Design review of a minibinder against a methionine synthase activation domain

This site asks a binder to cover exposed hydrophobic side chains while accommodating the charged groups and open backbone around them. It lies on the activation domain protein of vitamin B12 dependent methionine synthase from Veillonellaceae. All structures and binding effects described here were computed rather than measured.

Target sequence: MTKTALHIDEIKKEKIIHYGIQRNISEMDGTAIDKAITCILDFAEPRGLYEELPYDIPSHTFLGRQPFGVEGTQILPFLKQAEIIVAMTATLGKKVDAAIDNLFLEQKFTEGMILDCTAAAALESLLNKLTEIIDITYSRDEFKTAWRVCPGEGDFPLSQQVSILTALDSAKIGITVSKSRMIEPRKTITALSGLSSLQKMCNGSCGGCSMSGHCGDEDDI

Starting binder, 63 residues: MEDLSEEQIEAAYKKGYYPSPVFLKLVKKDVIDKKFSEKEKEIIILYIEGLKNFLKENGIKIK

Predicted structure:
């Protein structure tokens, strides 16, 4: 059983603004952002799932119920070095998607765009919460997350998101992948983490590469 | 530039980014020109450009 209870601790306004600038949203006042945060907190039904995936180094393939090959080369040294590899996913649920869609239906374009950015920031918060849960779970065996990568970072393509979701049996938490590889609920995030023993990390084996920072990096260590 | 092409939308889906299907339906070029004010069109066009840039930054070719 790999399900976990999630709740949204904090949605950082600076992350919402960052997404808004990236998407050319012209007016992002604090009242509109606060309203969007309230909307996400009201409608979100957060769910998460994580699982260790066995990895075959020679073939660059994750084994398990639905095997898939790694696409990209920048992640390969991290996969080879990792002692444990954990795949994870989190979703805000279908009601958040509906809330975004309803704003666009009402032609409230700026509000819909801000809510979409706010949902993205909330997903980062859920991913960070999953990472904390994984660290707590594995601390008993003296392991901790050394790196985390989302599809789309470096040369690790976004298409690997669907591969990870399929390998996780994400239907258990209401995440479905169609034959055309579309994901529902749309506000869903995935990642891979490499865990290392605390002894290995203390010996100067640093997992603080650029890849560890892409999926909502909030490590101050 | 106009709306997102079907190829760009499909590429976004396959790469794990899923724009609102309601937004995508509303902002087709024929609908934009007939339904929306100049201010609304500017907001929409800027947002579409931003989405295209996001796709490019995530390794999705937009040309």
């Amino acid at each position: 059983m790999t399900k976990t209870a999630l709740h949204i601790d904090e949605i950082k306004k600076e992350k919402i603004i960052h997404y808004g600038i990236q998407r050319n949203i012209s007016e992002m006042d604090g009242t509109a952002i606060d309203k969007a945060i309230t909307c996400i907190l009201d409608f979100a039904e957060p769910r998460g799932l994580y699982e260790e995936l066995p990895y075959d180094i020679p073939s660059h393939t994750f084994l398990g119920r639905q095997p898939f090959g790694v696409e990209g080369t920048q992640i390969l040294p991290f996969l080879k070095q990792a002692e444990i590899i954990v795949a994870m996913t989190a979703t805000l649920g279908k009601k958040v998607d509906a809330a975004i869609d309803n704003l666009f239906l009402e032609q409230k374009f700026t509000e819909g765009m801000i809510l979409d950015c706010t949902a993205a920031a909330a997903l980062e918060s859920l991913l960070n919460k999953l990472t904390e849960i994984i660290d707590i779970t594995y601390s008993r065996d003296e392991f901790k997350t050394a790196w985390r990568v989302c599809p789309g970072e470096g040369d690790f393509p976004l298409s690997q998101q669907v591969s990870i979701l399929t390998a996780l049996d994400s239907a258990k938490i209401g995440i479905t992948v169609s034959k055309s590889r579309m994901i529902e609920p749309r506000k869903t995030i995935t990642a891979l983490s490499g865990l290392s023993s605390l002894q290995k990390m203390c010996n100067g084996s640093c997992g603080g590469c650029s890849m560890s920072g892409h999926c909502g990096d909030e490590d101050d260590i | 530039m106009e709306d997102l092409s079907e190829e760009q939308i499909e590429a976004a889906y396959k790469k794990g980014y899923y724009p609102s299907p309601v937004f995508l339906k509303l902002v087709k070029k024929d609908v934009i020109d007939k339904k929306f004010s100049e201010k609304e069109k500017e907001i929409i066009i800027l947002y579409i450009e931003g989405l295209k840039n996001f796709l490019k930054e995530n390794g999705i070719k937009i040309k």

The first design changed Y to E at position 13, K to F at position 15 and Y to Q at position 18. Its predicted affinity sank below that of the start. In the binder's first helix, Y13 had rested on target M182, whereas E13 only grazed target R181. In the following loop, F15 settled against target L158 and Q18 hydrogen-bonded to the backbone of target I183. The lost aromatic packing may have outweighed these additions.

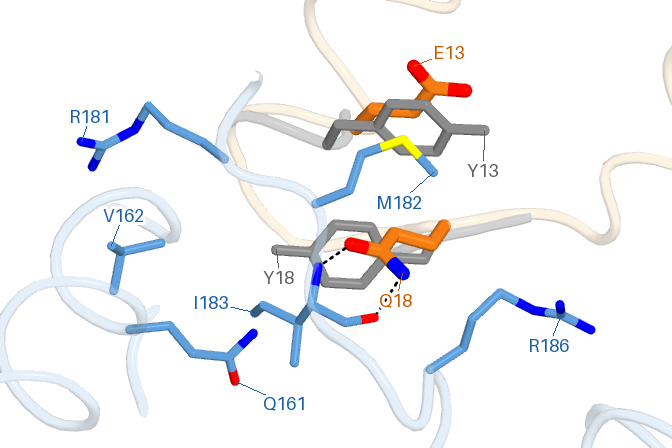
Y to Q at position 18 and Y to E at position 13 near target R181, M182, I183 and R186, with old side chains gray, new ones orange and target residues blue. These views use one predicted model apiece and draw its polar contacts as dashes; the text follows the consensus of the predictions, so the two can differ.

F to L at position 23, placed in the starting binder, shifted predicted binding very unfavorably. F23, in the second helix, had lain against target F104 and M113. The design could not be placed reliably on the target, so it is only an inference that leucine filled this hydrophobic patch less well.

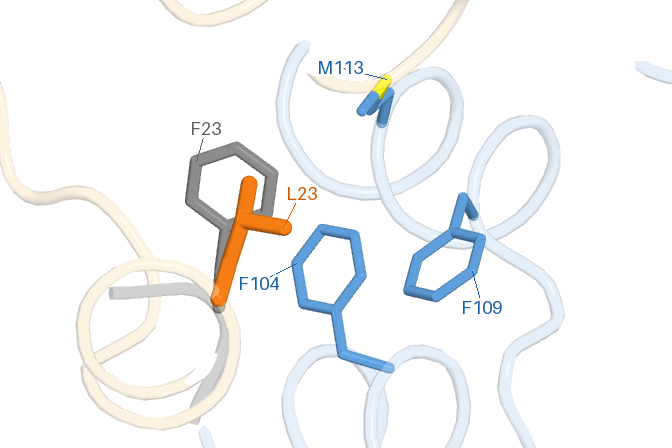
F to L at position 23, with target F104, F109 and M113.

Combining K to H at position 15, Y to L at position 47 and G to A at position 50 was predicted to reduce affinity greatly. In the fourth helix, Y47 had covered target R23, I25 and M113, while G50 sat close to target Q22, R23 and N24. No dependable complex emerged. Losing the ring or crowding the glycine's position could each have contributed, as could the loop edit.

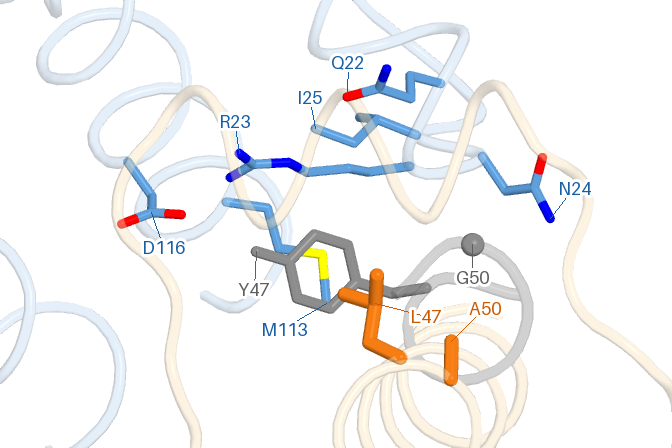
Y to L at position 47 and G to A at position 50, laid onto the earlier pose beside target R23, N24, I25 and M113.

Once Y to R at position 18 was introduced alone, the modelled interaction weakened. Like tyrosine, the arginine lay against target I183 and R186. It also reached target M182, hydrogen-bonded to the I183 backbone and formed a salt bridge with E184. These added contacts did not explain the loss.

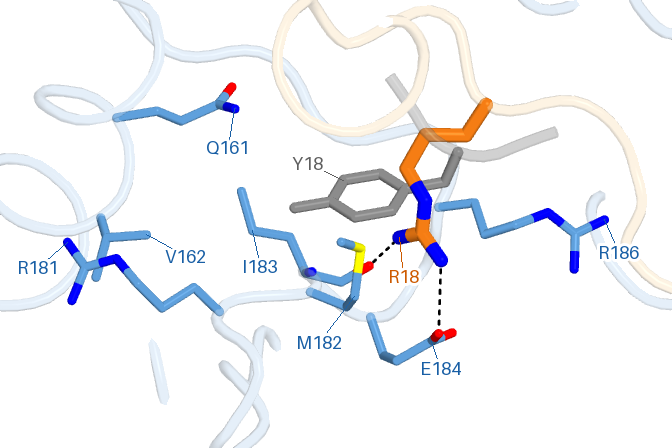
Y to R at position 18, with target M182, I183, E184 and R186.

I read the design with Y to M at position 17, V to F at position 22 and E to A at position 57 as a large loss for predicted binding. Binder Y17 had leaned on target R23, V22 had fitted against target D101, F104 and L105, and E57 had no lasting contact. Phenylalanine may have been too bulky at position 22, but there was no trustworthy structure to check.

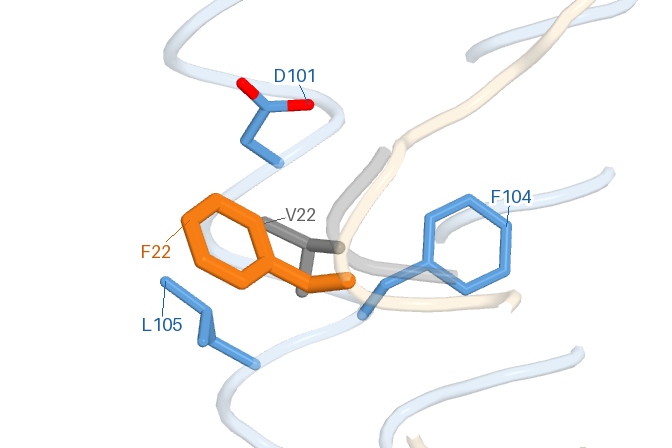
V to F at position 22, with target D101, F104 and L105.

With Y replacing F at position 23, predicted affinity fell far below that of the start, still the best design so far. The binding geometry was left uncertain. Tyrosine adds only a hydroxyl, which suggested that the patch at target F104 and M113 lacked either room or a polar partner for it.

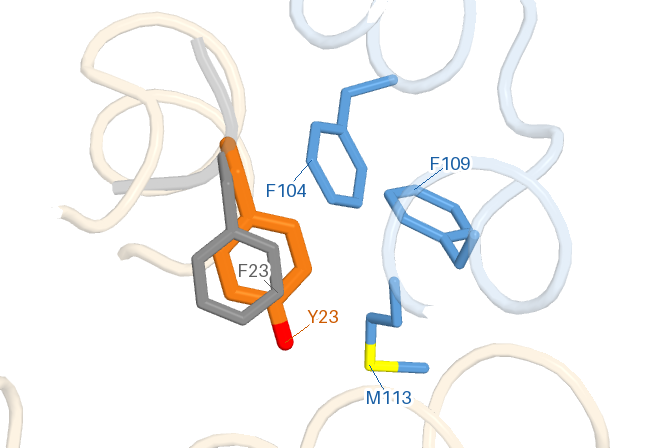
F to Y at position 23, with target F104, F109 and M113.

Y to F at position 17 and V to A at position 27 together shifted predicted binding favorably. F17 kept the loop's contact with target R23, and position 27, in the second helix, had no steady contact before or after. Neighboring binder L26 gained packing against target F109, so the helix may have seated better. Neither edit was tested alone, and both were carried forward.

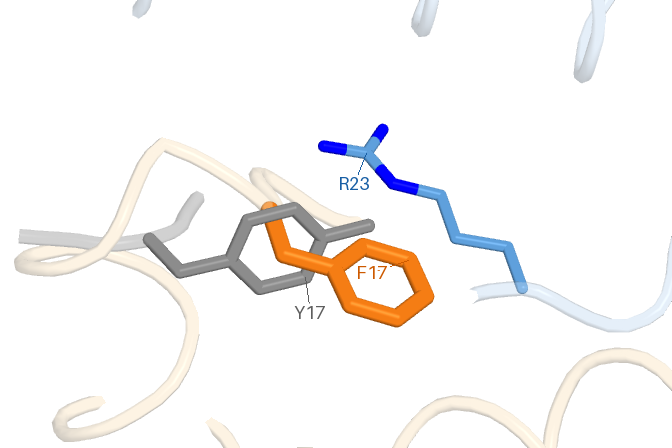
Y to F at position 17 beside target R23, with the old binder laid onto the new pose.

On that new background, K to W at position 14, Y to G at position 18 and F to V at position 23 were computed to reduce affinity sharply. W14 extended the lysine's contact with target L158 to S159 and R181. However, G18 gave up the tyrosine's packing on target R186 and K187 and its hydrogen bond to the T188 backbone, and V23 retained target F104 but not M113. The tryptophan apparently could not make up for the removed rings.

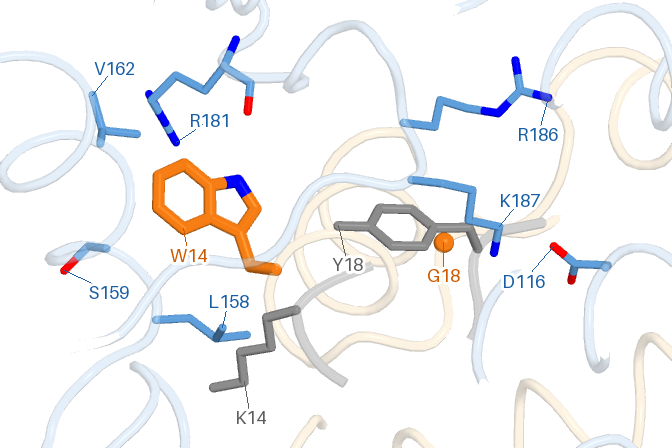
K to W at position 14 and Y to G at position 18, with target L158, S159, R181, R186 and K187.

Once F to L at position 23 and F to L at position 36 were introduced, the modelled interaction weakened. Here L23 did reach target F104, F109 and M113, while L36, in a loop, kept target F109 but lost Q107. Binder Y47 also came away from target I25. Leucine seemed able to touch this surface without matching the fit of a flat ring.

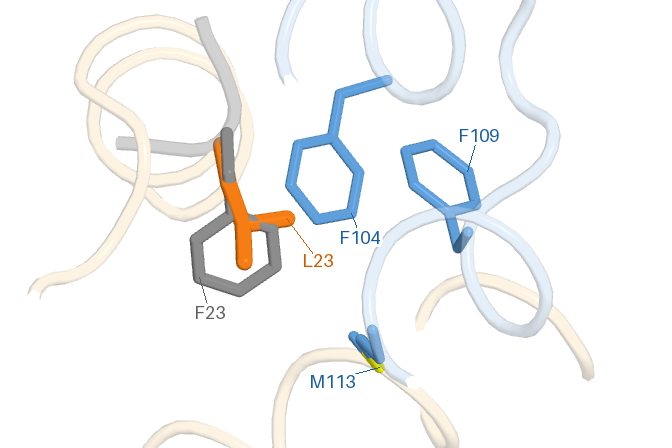
F to L at position 23, beside target F104, F109 and M113.

L to F at position 46 was, as I read it, a loss for predicted binding. Both residues hydrogen-bonded to target N24 through their backbone, and the ring added no packing. Elsewhere, binder Y18 gained a hydrogen bond to target Q161. The contacts left the decline unexplained.

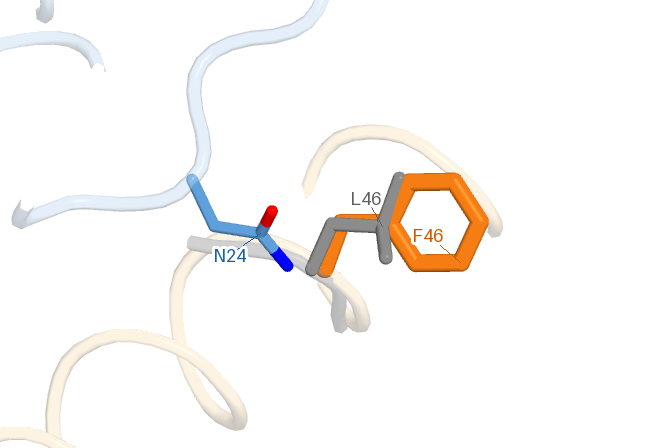
L to F at position 46, with target N24.

With K changed to Y at position 39, expected affinity dropped below that of the best design so far. Either side chain merely brushed target E27, but adjacent binder E40 lost its contact with target F109. The edit may have disturbed this part of the fourth helix while adding nothing.

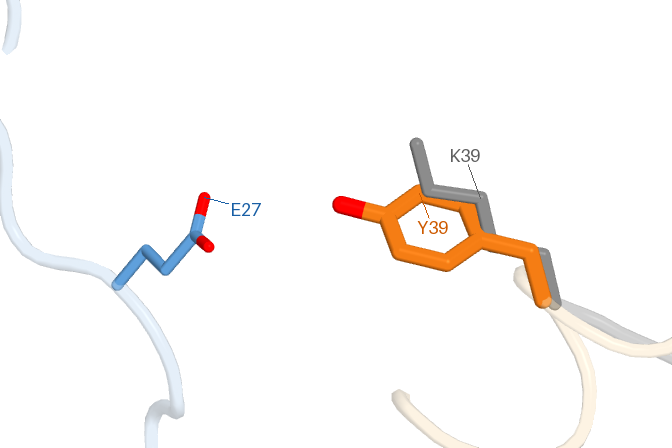
K to Y at position 39, with target E27.

Y to F at position 13 and F to H at position 23, placed in the best design so far, shifted predicted binding strongly for the worse. No reliable bound arrangement was found. A polar histidine facing target F104 and M113 was a plausible cause, although the hydroxyl removed near target M182 could also have mattered.

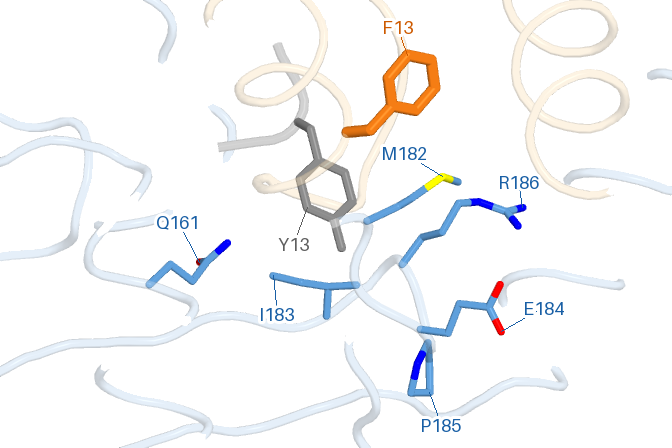
Y to F at position 13, with target Q161, M182 and I183.

The pairing of F to Y at position 36 with Y to F at position 47 was a predicted affinity-reducing change. Y36 preserved the contacts with target Q107 and F109. F47 stayed on target R23 and M113 but lost I25, along with the hydrogen bond that Y47 had made to target D116. That pointed to a useful hydroxyl at position 47 without isolating it.

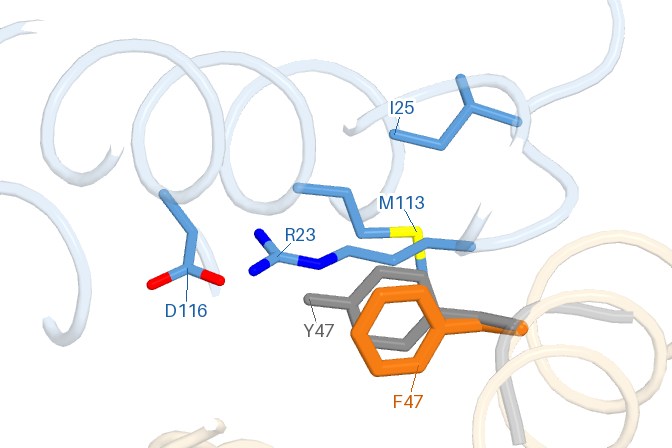
Y to F at position 47, with target R23, I25, M113 and D116.

Once G to A at position 16 was introduced, the computed interaction weakened greatly. The glycine had lightly touched target R23 and K187, whereas alanine lay against target L158, and binder E40 lost target F109. Glycine permits backbone angles that alanine disfavors, so the methyl group may have reshaped the loop.

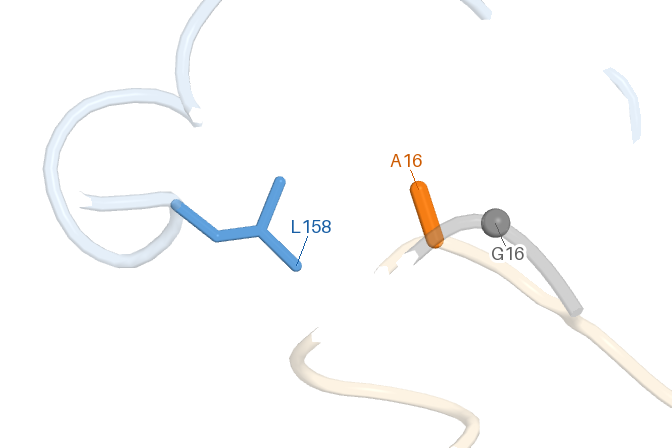
G to A at position 16 beside target L158, with the old binder laid onto the new pose.

To my eye, E to V at position 10 with F to S at position 23 was a major loss for predicted binding. E10 had made no steady contact, while F23 had covered target F104 and M113. The design gave no credible complex, but a small polar serine on that patch seemed the likelier cause.

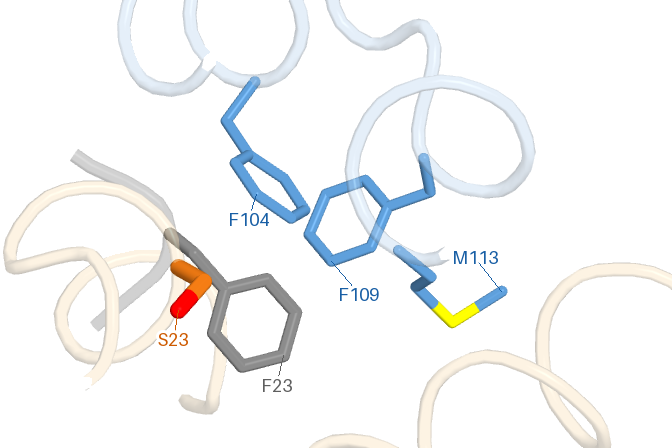
F to S at position 23, with target F104, F109 and M113.

Another design changed Y to R at position 18, L to M at position 46 and N to K at position 58. Its predicted affinity rose above that of the best design so far. R18 again bonded to target E184 and the I183 backbone, despite the nearby positive charge of target R186. M46 added packing on target N24 to its backbone hydrogen bond, and K58, unlike the asparagine, skimmed the target's acidic tail at D219 to I221. Since R18 alone had been unfavorable earlier, the gain may have depended on its companions or the changed background. All three edits were kept.

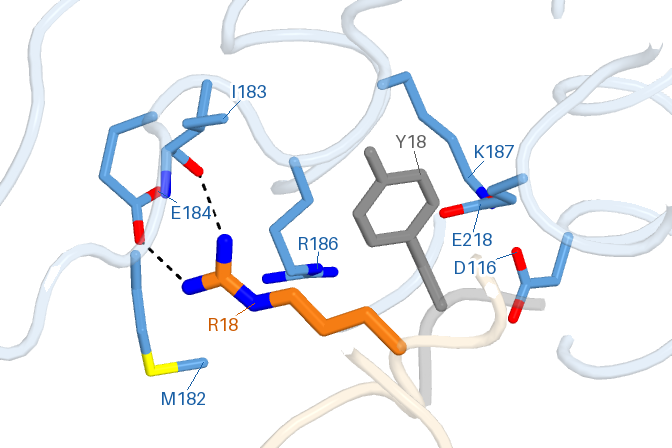
Y to R at position 18, beside target M182, I183, E184 and R186.

Y to Q at position 13, added to that design, shifted predicted binding favorably and was kept. Glutamine preserved the tyrosine's contact with target M182 and hydrogen bond to the I183 backbone, and added packing on I183 and a bond to the R181 backbone. The binder repositioned, bringing its I9 onto target M182 and its E10 into a salt bridge with target R181, while its E40 left target F109. A flexible amide that both donates and accepts hydrogen bonds plausibly suited this exposed strand.

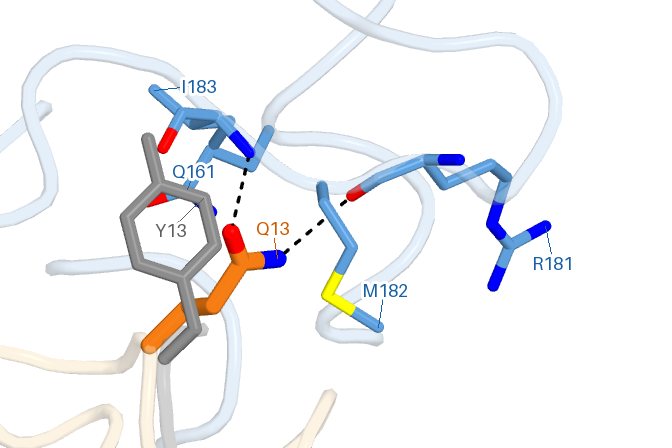
Y to Q at position 13 beside target R181, M182 and I183, with the old binder laid onto the new pose.

That design was the best overall, with a confidently modelled interface and predicted binding far better than the start. Its new residues were Q13, F17, R18, A27, M46 and K58.

Final sequence: MEDLSEEQIEAAQKKGFRPSPVFLKLAKKDVIDKKFSEKEKEIIIMYIEGLKNFLKEKGIKIK

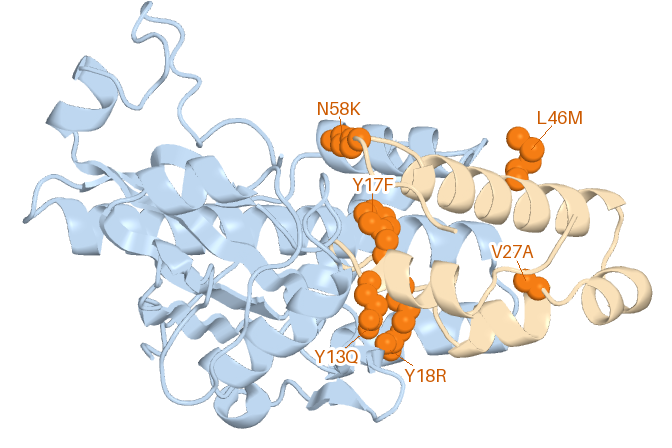
The whole final complex, with the target pale blue, the binder pale orange and side chains that differ from the start as orange spheres.

The predictions favored a hydrophobic binder face over target F104, F109 and M113, centered on F23 and supported by V22, L26, F36, I43 and I44. Every design that replaced F23 fared worse. They also favored aromatic F17 and Y47 against target R23, with the tyrosine hydroxyl available to target D116. Along target R181 to E184, they preferred a backbone-binding amide at binder position 13, accompanied by acidic E10, while R18 appeared in an improvement only alongside M46 and K58. They argued against replacing binder G16, putting aromatic rings at positions 39 or 46, and assuming that extra contacts alone make a better design.